# Changing a minibinder against a putative PIN family toxin

The target is a putative toxin-antitoxin system toxin component of the PIN family, from the Terrabacteria group.

Target sequence: MRVVPDTNVLVSAIVFRGPPGQLVELAAEGYLVLVLSPPPIDELREVLRRKFGFSDAAAYHAETLLRRISVVVEPQREVAIIREDPEDNRVLEAALAGDADIIVSGDRHLLGLGKFGAVPVMSPRELLDKIVPDT

Starting minibinder: DPKLDFVLRMMRPFQKRFPYMEKNSELGKRFYKLFEEIKASGEVSDEEFKEATDLMEEMLEEYEKSQ

Computed backbone of the complex, before any changes:
Amino acid sequence: MRVVPDTNVLVSAIVFRGPPGQLVELAAEGYLVLVLSPPPIDELREVLRRKFGFSDAAAYHAETLLRRISVVVEPQREVAIIREDPEDNRVLEAALAGDADIIVSGDRHLLGLGKFGAVPVMSPRELLDKIVPDT
Amino acid sequence: DPKLDFVLRMMRPFQKRFPYMEKNSELGKRFYKLFEEIKASGEVSDEEFKEATDLMEEMLEEYEKSQ
Repeated sequence: MRVVPDTNVLVSAIVFRGPPGQLVELAAEGYLVLVLSPPPIDELREVLRRKFGFSDAAAYHAETLLRRISVVVEPQREVAIIREDPEDNRVLEAALAGDADIIVSGDRHLLGLGKFGAVPVMSPRELLDKIVPDT
Repeated sequence: DPKLDFVLRMMRPFQKRFPYMEKNSELGKRFYKLFEEIKASGEVSDEEFKEATDLMEEMLEEYEKSQ
């Protein structure tokens, strides 16, 4: 199962506990595949350094490990469906380039789409409930 | 501490994913020892953070070579 997270999901997964973090743990275990592109990864590294006190080296190693457990894609087509936040279009571009099965976001514009083509958009909690349905 | 939370969150699933490495490789032995040391201390230095991420990357490489 190929999953594209937005940047906020990636940040939350690294620095907080909760559904985003549980999804990254499942990716580390090999139960799902994260699909990433450079813009969200570059933003994550900067946020780790500037907002969460990671040294340059620690942020680099976190990024490198995240890339290593993921599929990194280079989008070749521009998407401009979401006019209010161009960064949301970067998530859609990654989903297209990586043949995503699911887009995971807490962002209202992405969630408001419901789907991008055949690709559903859902929250981290919604996805986690589908893949860990017991109790 | 976000660095500590991240490294522990990542090391636990790696331990679960590659249980045979602990007994069968120097790589797995170093990983398990470091994981126990970080859990025991409740802190992670930048040096330990680098070593943990390097070990996890090397464990993935070893697994892929065995496929």

Every structure and change in binding described here comes from computational prediction, and none is measured.

## K16->R and L60->V

Binder K16, in the first helix, forms a salt bridge with target E29, while L60, in the third, rests against target R68. Changing both is predicted to be very damaging, so the starting design remains the parent, the best design so far. No reliable binding mode emerges. Arginine keeps the charge and valine shortens a nonpolar side chain, but their effects cannot be separated.

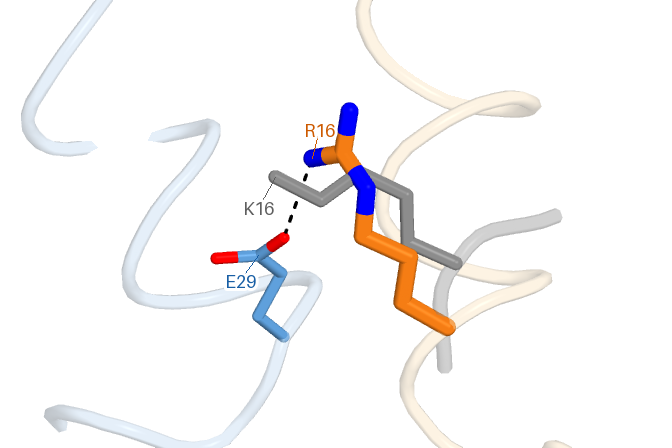
K16->R beside target E29, with the old side chain gray, the new one orange and target residues blue. The close-ups each come from a single predicted structure, whose polar contacts are dashed; some don't hold up in repeat predictions, and the text doesn't count them.

## K16->Q and E64->G

These changes replace the binder's salt-bridge partners for target E29 and R68, respectively. The candidate comes out far behind in the prediction. Q16 only grazes E29, and G64 has no consistent contact. Losing the charge pairs probably hurts, and glycine may also loosen the helix.

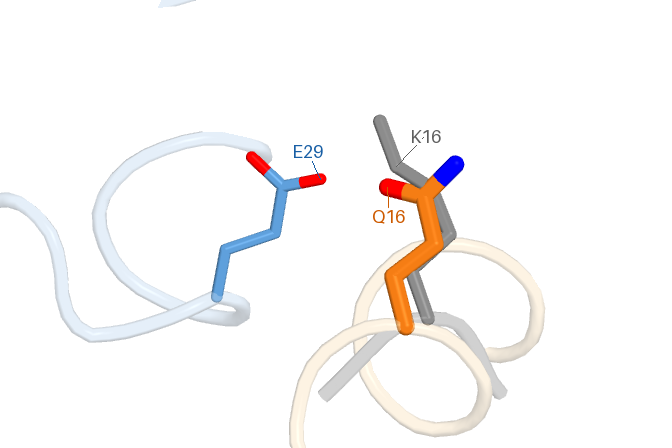
K16->Q with target E29.

## F14->N and E64->Y

Binder F14 covers target A28 and I69, and E64 pairs with target R68. With both replaced, the candidate ranks much lower. Its placement is too uncertain to read contacts from, though giving up a hydrophobic ring and a complementary charge could each contribute.

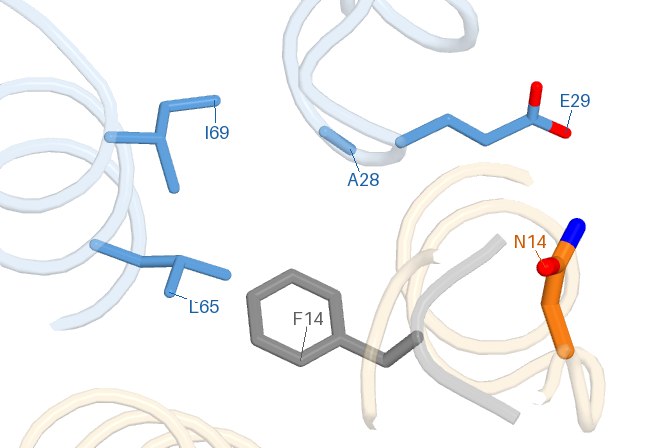
F14->N, laid onto the parent's pose, with target A28, E29, L65 and I69.

## L60->K

Here the binder leucine lying against target R68 changes alone. The result is expected to be a far weaker binder, and no dependable complex is found. A plausible reason is that lysine brings positive charge close to the arginine while disrupting a nonpolar contact.

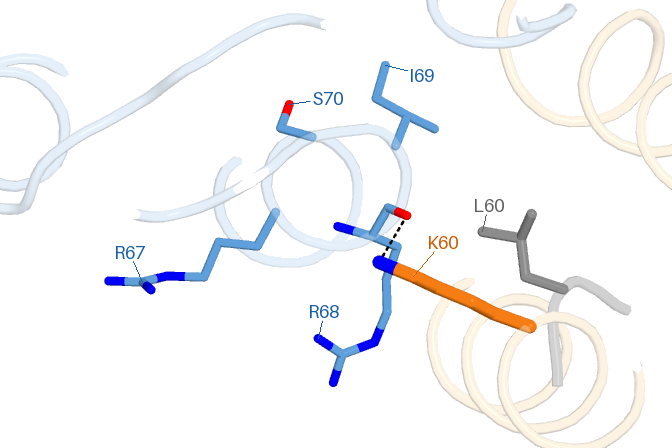
L60->K with target R67, R68, I69 and S70.

## F6->W

Binder F6, in the first helix, sits among target I14, A62 and L65. Enlarging it is predicted to be strongly damaging. Tryptophan keeps I14 and A62 and reaches target A13 and V24, but leaves L65. The bigger ring apparently cannot sit as phenylalanine does, and its new neighbours do not compensate.

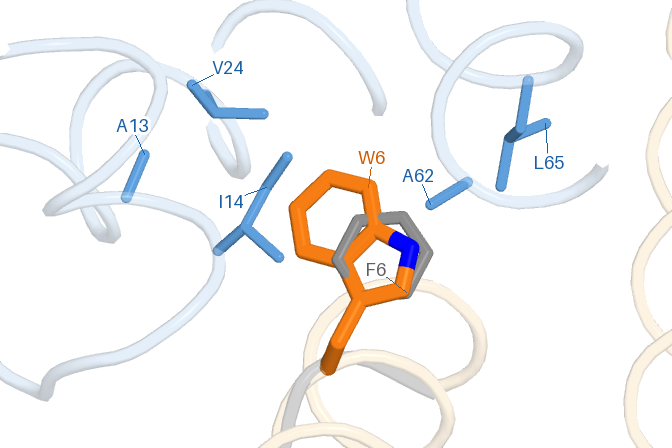
F6->W among target A13, I14, V24, A62 and L65.

## K3->R and F6->Y

Binder K3 leans on target F54, and F6 occupies the hydrophobic site at target I14, A62 and L65. This candidate ranks far below the parent. Binder R3 retains F54, while Y6 hydrogen-bonds to the backbone of A62 and, like tryptophan, loses L65. That suggests a site with little room beyond phenylalanine, although the change at position 3 may share the blame.

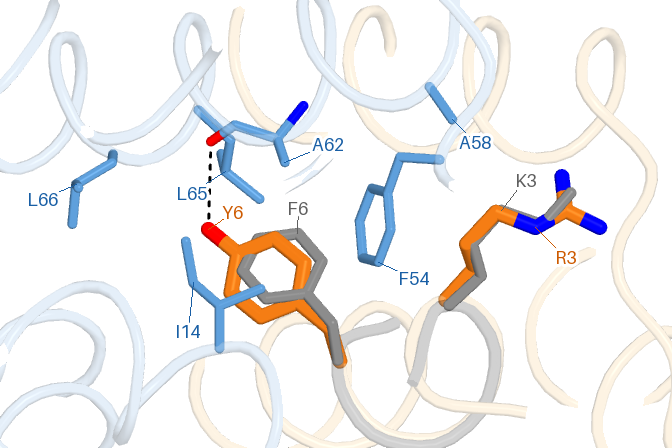
F6->Y and K3->R with target I14, F54, A58, A62, L65 and L66.

## P13->W

Binder P13 lies within the first helix, against target E25, A28 and E29. Tryptophan here comes out well behind in the prediction. It hydrogen-bonds to the A28 backbone and reaches target I69, but gives up E25. Its bulk may be hard to accommodate where the two helices approach closely.

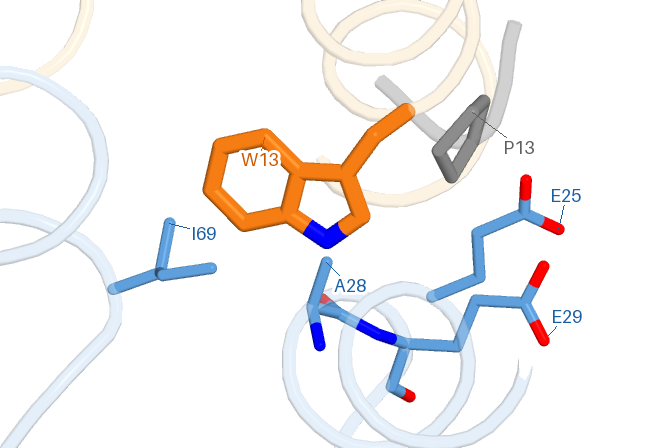
P13->W with target E25, A28, E29 and I69.

## F14->H and E57->I

In the parent, binder F14 contacts target A28 and I69, and E57 lies along target R68. The pair of changes ranks lower. H14 abandons the nonpolar patch to hydrogen-bond with target E29, while I57 keeps R68 and adds target T64 and L65. The uncovered patch is a likely cost, but neither change is isolated here.

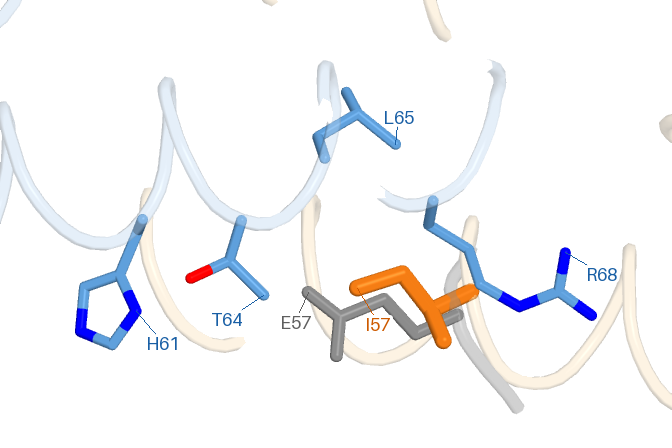
E57->I with target H61, T64, L65 and R68.

## K3->M and E61->N

Binder K3 touches target F54, whereas E61, in the third helix, only brushes target R68. This candidate is expected to be a much weaker binder. M3 shifts from F54 to target A58, and N61 hydrogen-bonds to R68. Leaving F54 or removing a negative charge near the arginine could each outweigh the new contacts.

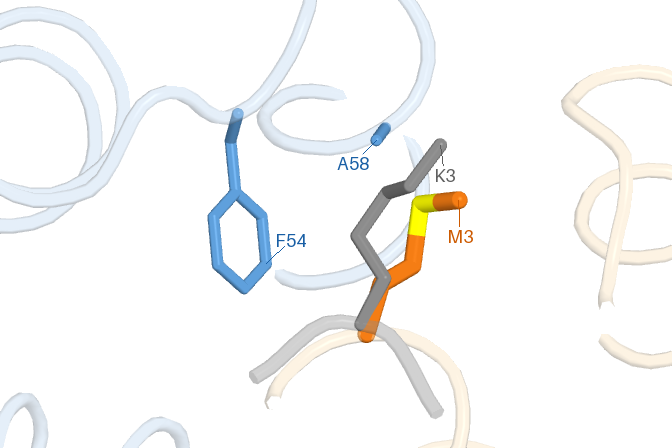
K3->M with target F54 and A58.

## F49->I

Binder F49, in the third helix, spans target F54, A58, H61 and A62. Isoleucine is predicted to be severely damaging, and the binder finds no convincing position. Hydrophobicity alone seems insufficient, perhaps because a shorter, branched side chain cannot cover the same surface as a flat ring.

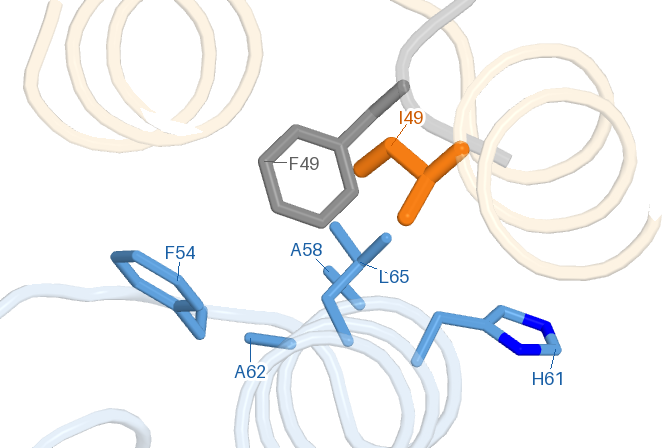
F49->I with target F54, A58, H61, A62 and L65.

## L60->E

The binder leucine against target R68 now becomes an acid. The candidate ranks much lower. E60 does form a salt bridge with R68, but binder R9 loses its own with target E25. Since both charges fare badly at position 60, leucine's nonpolar shape probably matters more than charge pairing.

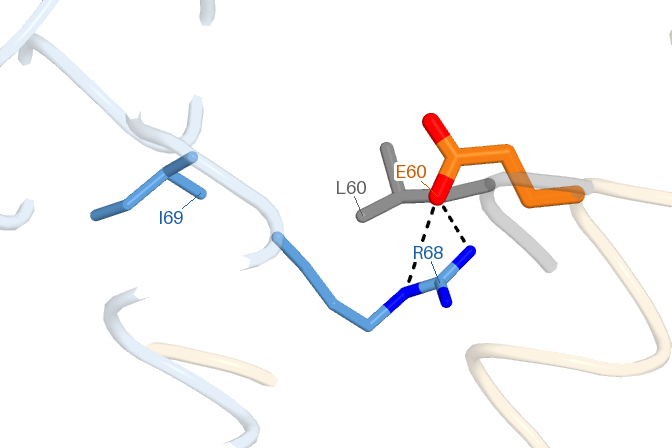
L60->E with target R68 and I69.

## E64->L

This change removes binder E64's salt bridge to target R68 and alters no other residue. It comes out behind in the prediction. L64 makes no lasting contact, although binder L60 gains one with target I69. The acid appears useful, consistent with the earlier candidates that replaced it.

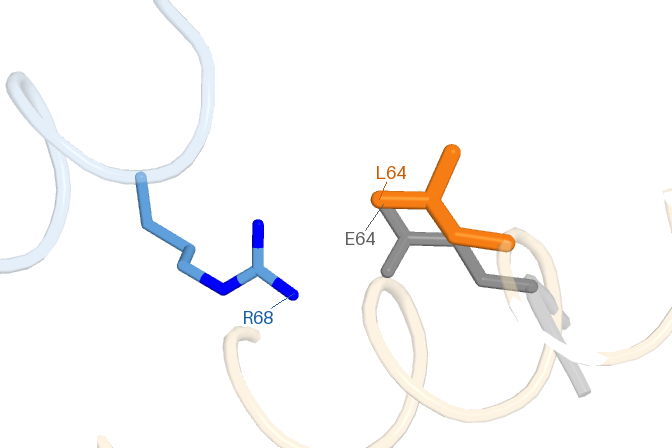
E64->L with target R68.

## P13->A

The binder proline facing target E25, A28 and E29 becomes alanine. This is predicted to be advantageous, and the candidate becomes the parent. The alanine touches only A28, while binder M10 gains target E25 and binder R9 loses its hydrogen bond to the backbone of target F16.

The contacts do not readily explain the gain. Alanine supplies the backbone NH that proline lacks, so it may give a more regular helix without tryptophan's bulk.

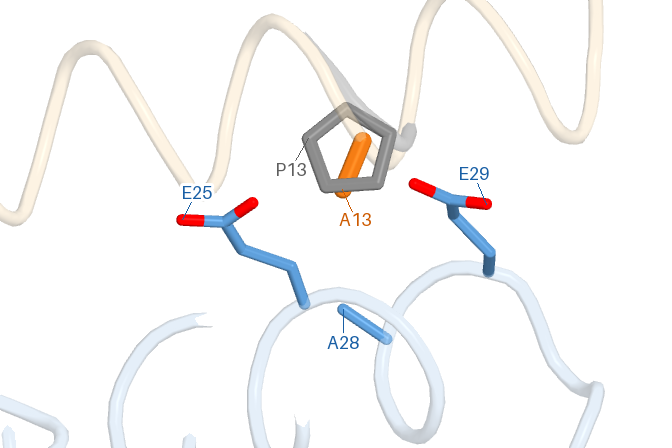
P13->A with target E25, A28 and E29.

## L60->K with P13->A in place

Binder L60 still rests against target R68 in the new parent. Lysine is again expected to give a far weaker binder. This time it hydrogen-bonds to the R68 backbone, while binder D46 loses its hydrogen bond to target S55. The new bond seems a poor substitute for leucine's packing.

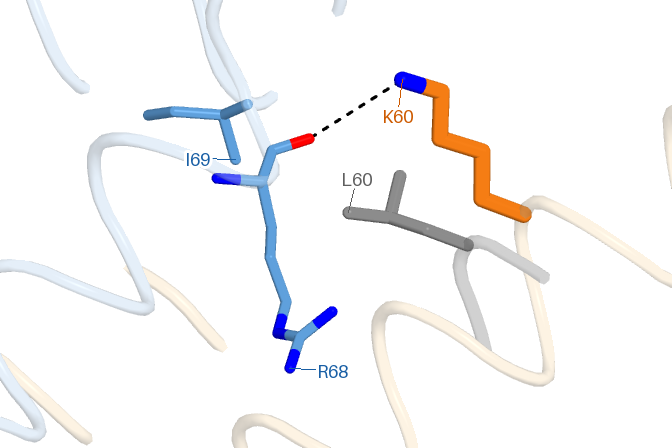
L60->K with target R68 and I69.

## F14->H

The binder ring over target A28 and I69 now changes on its own. The candidate ranks below the parent. Histidine only skims those residues, which suggests that the patch needs a larger, more hydrophobic partner. The same preference would fit the earlier histidine and asparagine candidates.

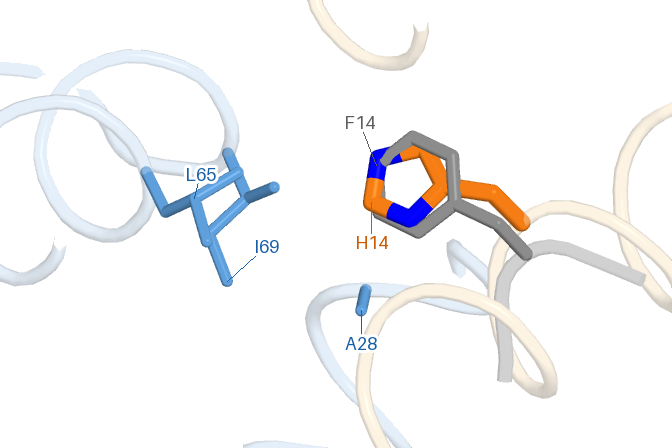
F14->H with target A28, L65 and I69.

## P2->L and E57->I

Binder P2, at the start of the first helix, touches target V15 and F54, and E57 contacts target R68. Together the changes are predicted to be tolerated, ranking about level with the parent, which is kept. L2 trades F54 for target F52, and I57 again adds target T64 and L65. Both changes may be neutral, or their effects may cancel.

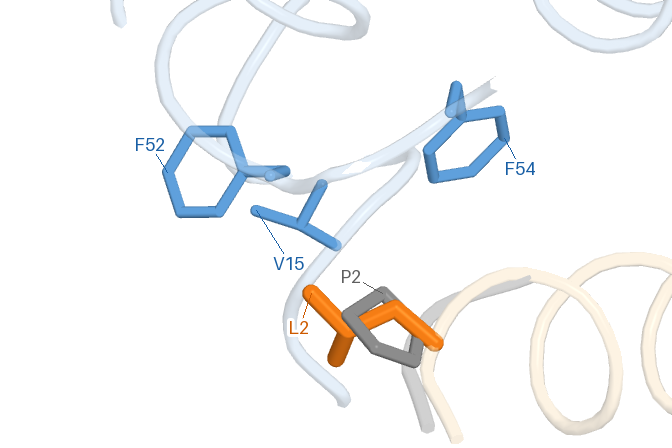
P2->L with target V15, F52 and F54.

## T53->V and E61->D

Binder T53 lies against target H61 and L65, while binder E61 makes only glancing contact with target R68. The candidate comes out ahead in the prediction and becomes the parent, carrying both changes along with P13->A.

V53 keeps threonine's neighbours and adds target T64, and D61 forms a salt bridge with R68. Exchanging a hydroxyl for a methyl plausibly suits the surface around L65, and the shorter acid may be better placed for the arginine. Either or both could account for the gain.

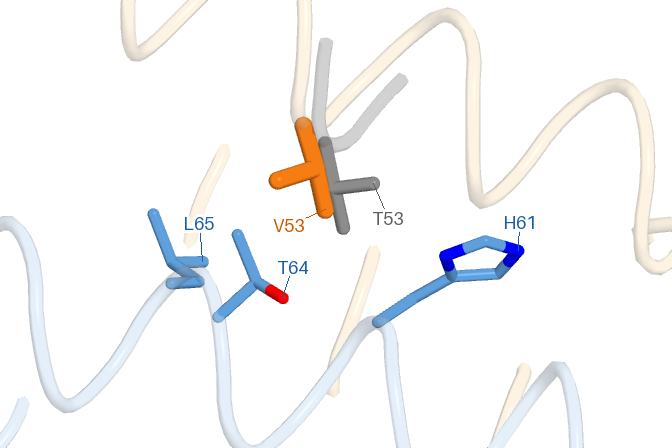
T53->V with target H61, T64 and L65.

## R17->H and F49->H

Binder R17 hydrogen-bonds to the backbone of target A28 and lies against target E29. Binder F49 covers target A58, H61 and A62. Histidine at both positions is predicted to be highly damaging and yields no trustworthy complex. It lacks arginine's reach and phenylalanine's hydrophobicity, though the separate costs are unknown.

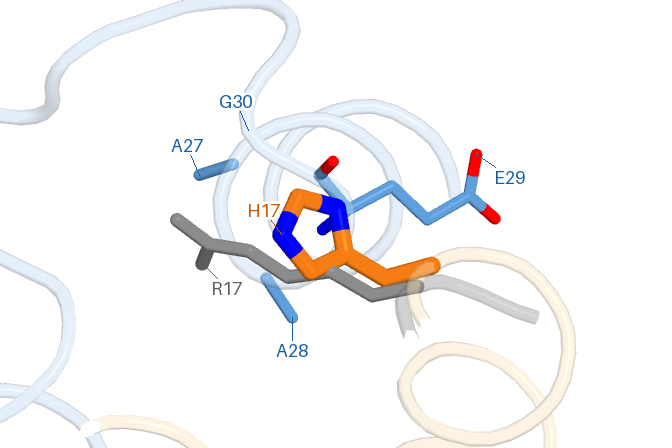
R17->H with target A27, A28, E29 and G30.

## The final design

The best design combines P13->A, T53->V and E61->D. It ranks far above the starting design, and its interface is predicted with confidence.

Final sequence: DPKLDFVLRMMRAFQKRFPYMEKNSELGKRFYKLFEEIKASGEVSDEEFKEAVDLMEEMLDEYEKSQ

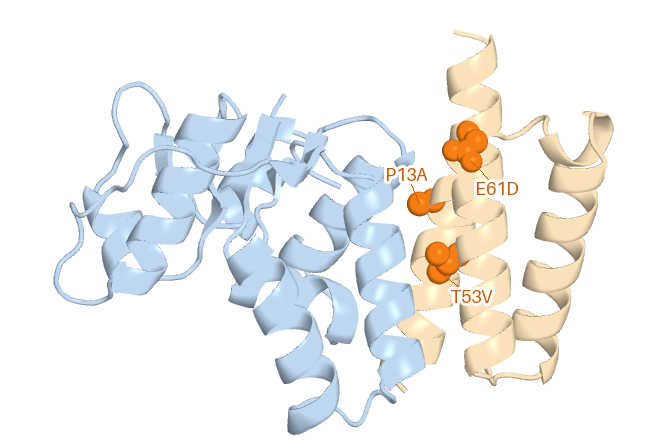
The whole final complex, with the target pale blue, the binder pale orange and side chains that differ from the start as orange spheres.

## What the target wants from a binder

The predictions favor a hydrophobic centre carried by the binder's first and third helices. Phenylalanine suits position 6, against target I14, A62 and L65; position 14, against target A28, L65 and I69; and position 49, against target A58, H61 and A62. Larger rings at 6, polar side chains at 14 and isoleucine at 49 are disfavored. Binder M10 and M56 also contact target L65, although neither is varied.

At binder position 13, small, helix-friendly alanine is preferred to proline, and tryptophan is best avoided. Around target R68, the predictions favor leucine at binder position 60, with neither charge doing well there, and glutamate at 64. Valine at 53 and aspartate at 61 are supported as a pair.

Polar contacts border this centre. Binder D5 pairs with target R17, binder R9 with target E25, and binder D46 hydrogen-bonds to target S55, all without being tested directly. Overall, the predictions favor preserving the close nonpolar fit and placing complementary charges at its edge, and they disfavor trading that fit for an extra hydrogen bond or salt bridge.